Student: The target is the ribosomal protein eL8/eL30/eS12/Gadd45 domain-containing protein from Ligilactobacillus pobuzihii.

Its sequence: MRARKVITGTDTVLKQVRARQVVLVFVANNCAENTRKRFNDKCRSYDISLSQVYSEREISTAIGQKRSVIAVTDKGFGRKMLELLST

The starting nanobody, numbered sequentially along its chain: QVQLVESGGGLVQAGGSLRLSCAASGLTSDLKGMGWFRQAPGKEREFVAAINYYGITDYADSVKGRFTISRDNSKNTQYLQMNSLKPEDTAVYYCAATLVDYTRDDELFIYWGQGTQVTVSS

In silico complex, binder last:
């Protein structure tokens, strides 16, 4: 069974942040302000790393699915995501 | 293609103060945060403080209330004001920069300075 490296979906990602089961969250920079603030507050509270630099299109292209909120469970994969998304 | 240069380290008596500076140069437009880590001999490198592009700060519990991080956007420079210094603050202090909006994880800081020694004598 392959290890799951990407968690998607706003509610699912929030649950995993509270459980401290993810290492880096990406929230699209064009998400609604209340969603961005909610993740900002929760990631800080649970000491989970957060990026809000990239658009939904950029995130979706990187993972091959249309998503505005994702999280990664592996630091190596998180660094690869950041490399792919960097210009 | 970002270079970080620390300054301001030195020897100080317990209870004293130091101000560290870190200047960033090069292709800095993608940076989203800057911060400080420290490493004492024989210990793991630890997070000290960070400030993100919006000016939001984060501090390790061991330095809260004593250290203040700030950023001067016009100079691409961050500062760490260290007050009420204790011998346990003795370490090499590293300036670091990141592409993410919030992290304490040194593996997510991708640019690093050479380090500056801070020694606090009792």
């Amino acid at each position: 069974m392959r290890a799951r490296k990407v968690i998607t979906g706003t509610d699912t990602v929030l649950k995993q942040v509270r459980a401290r089961q993810v290492v880096l969250v990406f929230v699209a920079n064009n998400c609604a302000e209340n969603t961005r603030k909610r993740f900002n507050d929760k990631c800080r509270s649970y000491d989970i790393s957060l990026s809000q630099v990239y658009s939904e299109r950029e995130i979706s292209t990187a993972i091959g699915q249309k998503r505005s909120v994702i999280a990664v469970t592996d630091k190596g994969f998180g660094r690869k995501m950041l490399e792919l998304l960097s210009t | 293609q970002v270079q970080l240069v620390e300054s301001g380290g030195g020897l100080v008596q317990a209870g004293g103060s130091l101000r560290l500076s870190c200047a960033a140069s090069g292709l800095t437009s993608d940076l989203k945060g800057m911060g400080w880590f420290r490493q004492a001999p024989g210990k793991e490198r630890e997070f000290v403080a960070a400030i993100n592009y919006y000016g939001i700060t984060d501090y390790a519990d061991s330095v809260k209330g004593r250290f203040t991080i700030s950023r001067d956007n016009s100079k691409n420079t961050q500062y760490l004001q260290m007050n009420s210094l204790k011998p346990e603050d003795t370490a090499v202090y590293y300036c670091a920069a990141t592409l993410v909006d919030y992290t304490r994880d040194d593996e997510l800081f991708i640019y690093w300075g050479q380090g500056t020694q801070v020694t606090v004598s009792s």

Tutor: All the structures and binding outcomes we discuss are computed predictions, not measurements.

Student: What happens with Tyr102 to Val, in the binder's CDR3?

Tutor: It is predicted to diminish binding sharply, so the starting design remains the parent sequence. Tyr102 rests against target Arg44, Asp47 and Ile48, hydrogen-bonds to Asp47, and pairs its backbone with that of target Leu50. With valine, the nanobody cannot be placed reliably. The small side chain probably cannot replace the ring and its hydroxyl.

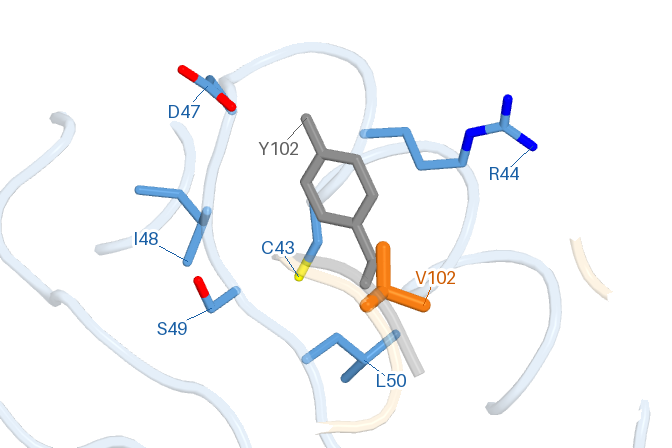
Tyr102 to Val, with the old side chain in gray, the new one in orange, and target residues including Arg44, Asp47 and Ile48 in blue. Dashes in these pictures mark polar contacts in a single prediction; the text goes by what most predictions agree on, which may be fewer bonds.

Student: And Leu108 to Gly, further along CDR3?

Tutor: That ranks far lower, and leucine stays. Leu108 only grazes target Leu24, Ser49, Arg79 and Leu82, yet the glycine variant has no dependable binding mode. Such light contacts hardly explain the loss, though glycine may also make the loop too flexible.

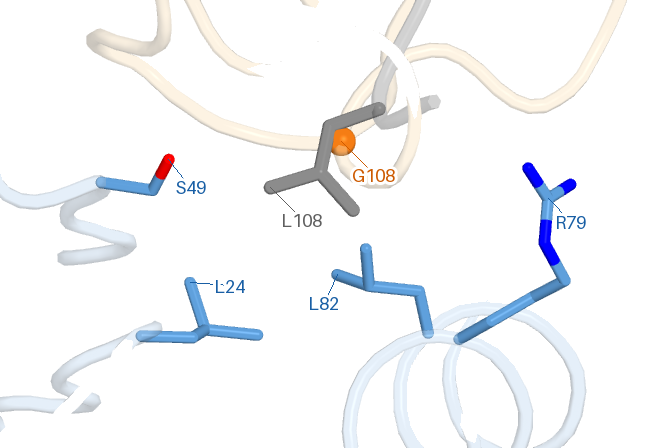
Leu108 to Gly, beside target Leu24, Ser49, Arg79 and Leu82.

Student: What about Ile56 to Leu, in CDR2?

Tutor: The predicted effect is neutral, and the parent sequence stands. Leucine sits more fully against target Arg44, which isoleucine just brushes. Elsewhere, binder Glu107 gains contact with target Lys75, while binder Asp101 stops leaning on target Gln52. These small shifts seem to add up to little.

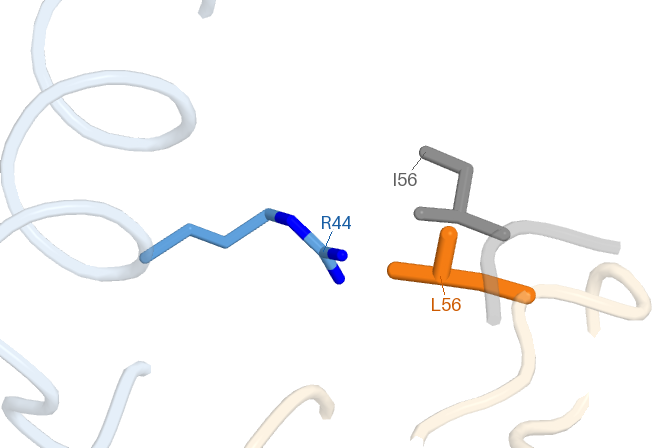
Ile56 to Leu, next to target Arg44.

Student: Back in CDR3, how does Tyr102 to Ile fare?

Tutor: It is expected to be a weaker binder and is dropped. No trustworthy pose emerges to compare with tyrosine's hold on target Arg44, Asp47 and Ile48. The loss is milder than with valine, perhaps because isoleucine is larger, but it still offers neither ring nor hydroxyl.

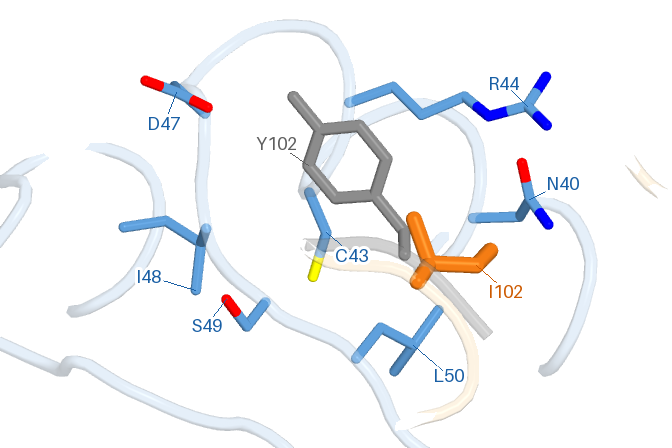
Tyr102 to Ile, among target residues including Asn40, Arg44, Asp47 and Ile48.

Student: And Tyr102 to Arg?

Tutor: This ranks lower, so tyrosine stays. Arginine could in principle pair with target Asp47, tyrosine's hydrogen-bond partner, but the modelled complex is again uncertain. Together, the substitutions here suggest that neither hydrophobicity nor length and charge can stand in for a flat ring with a polar tip.

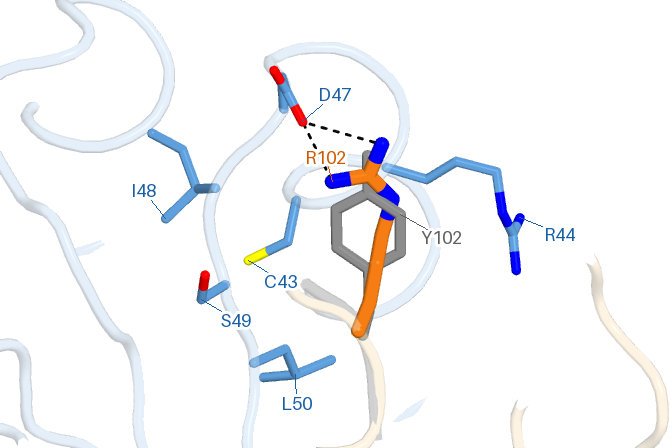
Tyr102 to Arg, with target Cys43, Arg44 and Asp47 through Leu50.

Student: What does Val100 to Leu do in CDR3?

Tutor: It is predicted to boost binding and enters the parent sequence. Valine touches target Ser51 and Leu82, whereas leucine lies against target Leu24 and Leu82. Its longer reach probably buries more hydrophobic surface. Binder Glu107 and Asp101 shift contacts just as in the neutral Ile56 round, so those shifts are a less likely cause.

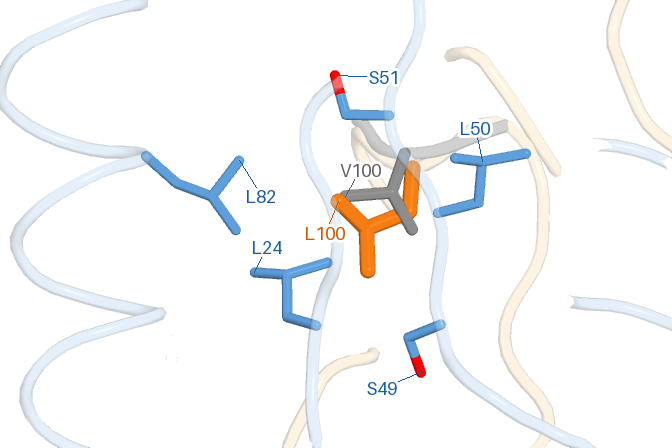
Val100 to Leu, near target residues including Leu24, Ser51 and Leu82.

Student: How about Thr103 to Ser, in the same loop?

Tutor: The variant ranks higher and becomes the parent sequence. Threonine both hydrogen-bonds to target Ser49 and presses against it, while serine keeps only the bond. Removing the methyl group may relieve crowding, although the contacts alone do not establish that.

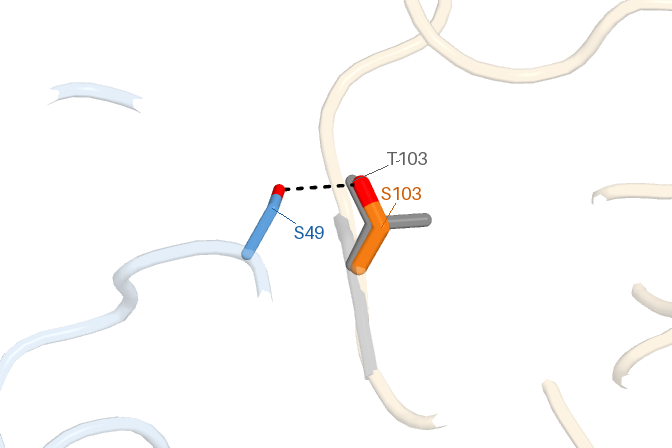
Thr103 to Ser, opposite target Ser49.

Student: What comes of Leu108 to Phe?

Tutor: The predicted effect is positive, and phenylalanine is carried forward. In the parent sequence, leucine skims target Val23, Ser49, Lys75 and Arg79. The ring settles against all of these, plus target Leu24 and Gly78. It appears to fill space that leucine leaves open, which also fits the poor result with glycine.

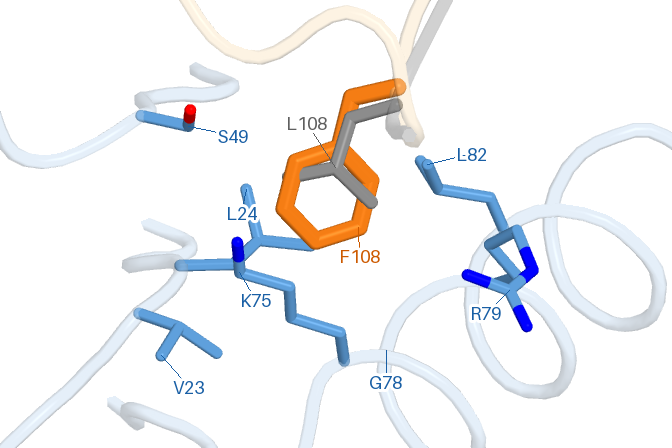
Leu108 to Phe, among target residues including Val23, Leu24, Lys75, Gly78 and Arg79.

Student: And Asp101 to Phe, also in CDR3?

Tutor: That is expected to be a much weaker binder, so aspartate stays. Asp101 pairs backbones with target Leu50 and makes backbone-mediated hydrogen bonds with target Arg44 and Gln52. Phenylalanine keeps only the Leu50 bond, while lying against target Asn40 and Leu50. Binder Thr57, Tyr102 and Ser103 gain contacts, but these apparently cannot offset losing the polar side chain.

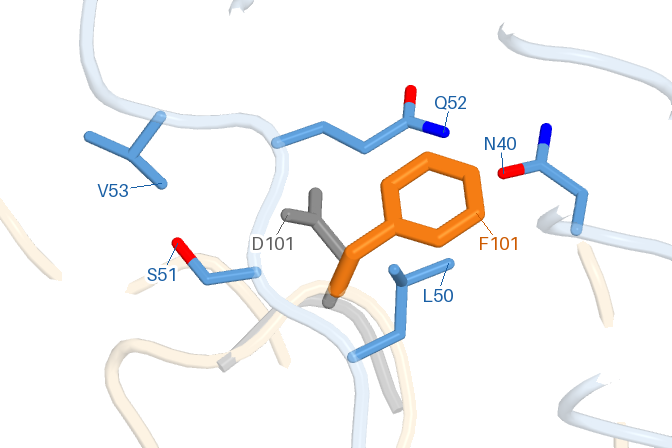
Asp101 to Phe, with target Asn40 and Leu50 through Val53.

Student: What about Asp101 to Glu?

Tutor: It ranks about level with the parent sequence and is not adopted. Glutamate loses the bond to target Arg44, keeps those to Leu50 and Gln52, and rests on Gln52 and Val53. Set beside phenylalanine, this suggests that the bond to the target's Gln52 backbone matters more than the one to Arg44.

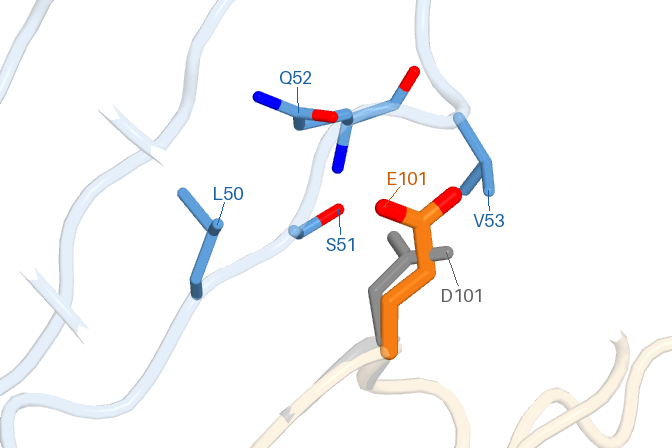
Asp101 to Glu, alongside target Leu50, Ser51, Gln52 and Val53.

Student: How does Ser103 to Arg turn out?

Tutor: The predicted effect is strongly negative, and serine is retained. Serine hydrogen-bonds to target Ser49, whereas arginine leaves the nanobody without a convincing placement. With serine ahead of threonine and arginine far behind serine, space here is probably tight.

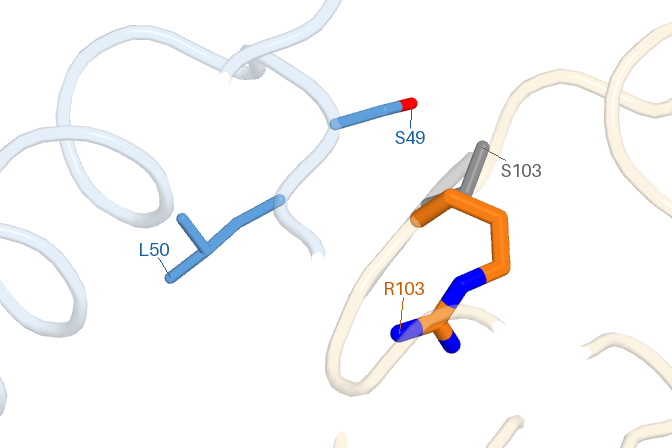
Ser103 to Arg, by target Ser49 and Leu50.

Student: And at its CDR3 neighbor, Arg104 to Asn?

Tutor: This is predicted to diminish binding greatly and is discarded. Arginine lies against target Asp47, and asparagine hydrogen-bonds to it instead. Binder Thr57 gains a backbone hydrogen bond with target Arg44, but binder Asp58 ends up near the like charge of target Asp47. Arginine's positive charge may be what makes this acidic neighborhood tolerable.

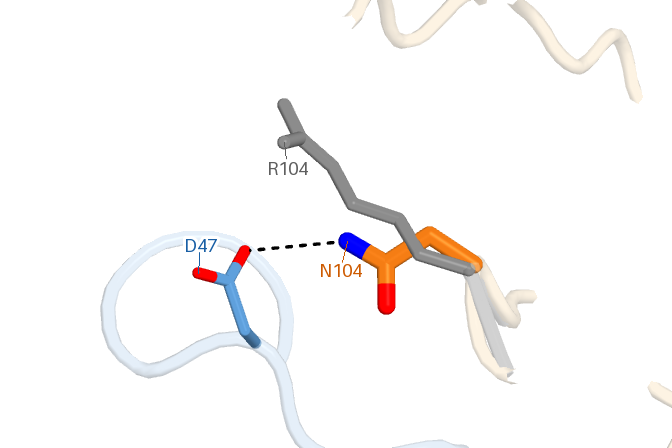
Arg104 to Asn, facing target Asp47.

Student: What is the effect of Glu107 to Leu, in CDR3?

Tutor: Predicted binding is essentially unchanged, so glutamate stays. Leucine gives up the salt bridge to target Lys75 but still touches it, and adds contact and a backbone hydrogen bond with target Arg79. Binder Leu99, Phe108 and Ile110 also reach target Ser86, Leu82 and Arg79, respectively. The added contacts plausibly balance the lost charge pair.

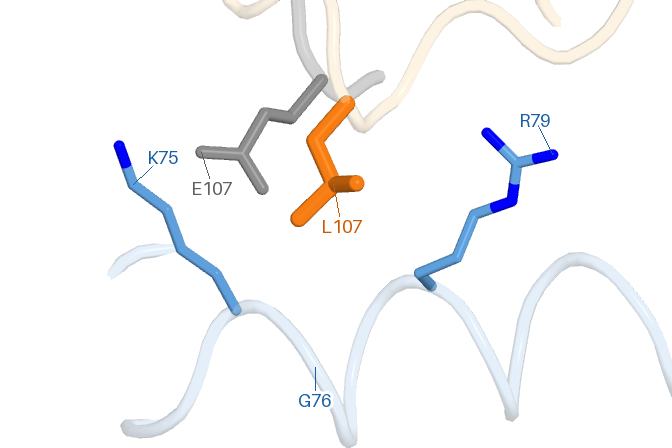
Glu107 to Leu, with target Lys75, Gly76 and Arg79.

Student: How about Arg104 to Ser?

Tutor: It ranks far lower, and arginine remains. Like asparagine, serine trades packing against target Asp47 for a hydrogen bond, and here binder Asp105 also stops resting on target Lys75. Both rounds suggest that a short, neutral hydrogen-bonding group cannot replace arginine, though they do not separate length from charge.

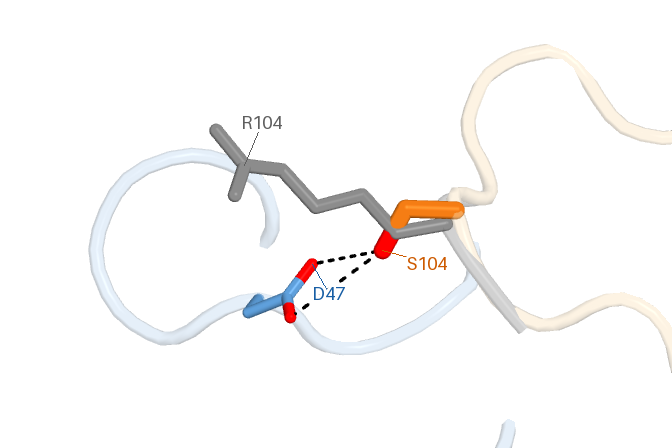
Arg104 to Ser, beside target Asp47.

Student: What happens with Asn52 to Trp, in the binder's CDR2?

Tutor: It is expected to bind about equally well, and the parent sequence is unchanged. Tryptophan, like asparagine, makes only glancing contact with target Arg44. Binder Asp58 gains a salt bridge to that arginine as binder Glu107 loses its bridge to target Lys75, which may be an even trade. Extra packing by binder Asp101 and Ser103 brings no evident benefit.

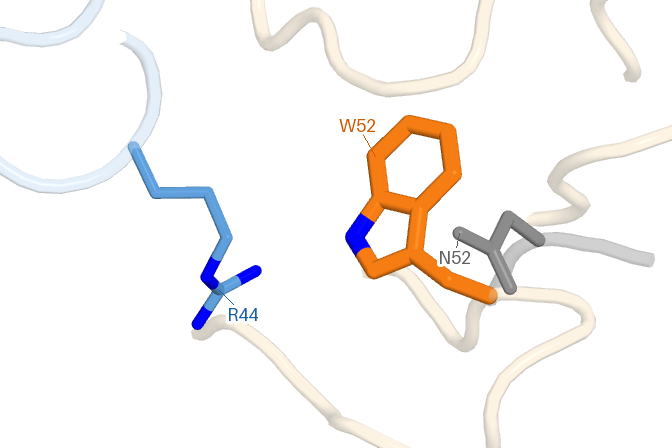
Asn52 to Trp, near target Arg44.

Student: And Lys32 to Arg, in CDR1?

Tutor: This is expected to be a stronger binder, and it becomes the parent sequence. Both side chains are positive and both lie against target Val53, so the contacts do not explain the gain. Arginine's broad, flat tip may simply fit better.

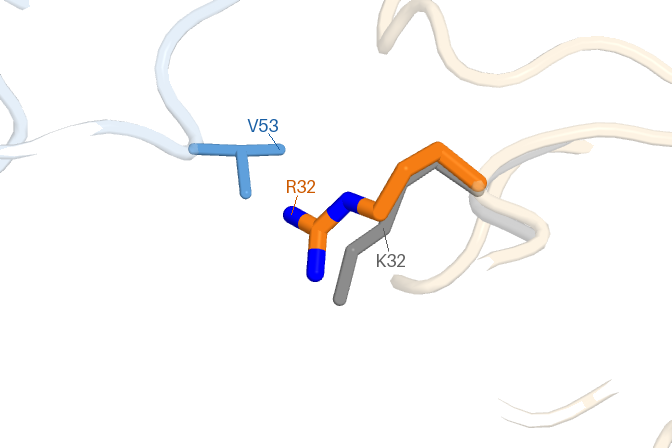
Lys32 to Arg, next to target Val53.

Student: Which design ranks highest overall?

Tutor: The one combining Lys32 to Arg, Val100 to Leu, Thr103 to Ser and Leu108 to Phe. It ranks far higher than the starting design, and its interface is predicted with confidence.

Its sequence: QVQLVESGGGLVQAGGSLRLSCAASGLTSDLRGMGWFRQAPGKEREFVAAINYYGITDYADSVKGRFTISRDNSKNTQYLQMNSLKPEDTAVYYCAATLLDYSRDDEFFIYWGQGTQVTVSS

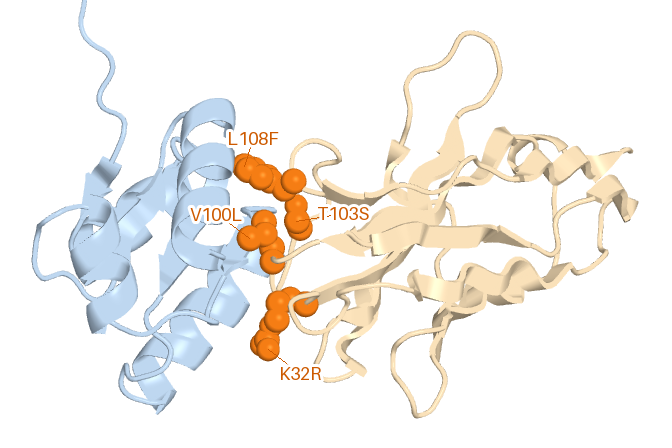
The whole final complex, with the target in pale blue, the binder in pale orange, and side chains that differ from the start as orange spheres.

Student: So what does this target want from a binder?

Tutor: The predictions favor a CDR3 that runs along the target strand around Leu50, bonding to its backbone through binder positions 101 and 102. They prefer aspartate or glutamate at 101 for the target's Gln52 backbone, tyrosine at 102 against target Arg44, Asp47 and Ile48, a small serine at 103 for target Ser49, and arginine at 104 beside target Asp47.

Hydrophobic bulk is favored around target Leu24, supplied by leucine at binder position 100 and phenylalanine at 108. Binder Asp105 and Glu107 pair with target Lys75, although leucine does about as well at 107. In CDR1, arginine at 32 is preferred over lysine, while the CDR2 substitutions tried make little difference.

On the binder, the predictions argue against phenylalanine at 101, valine, isoleucine or arginine at 102, a large side chain like arginine at 103, short neutral residues at 104, and glycine at 108.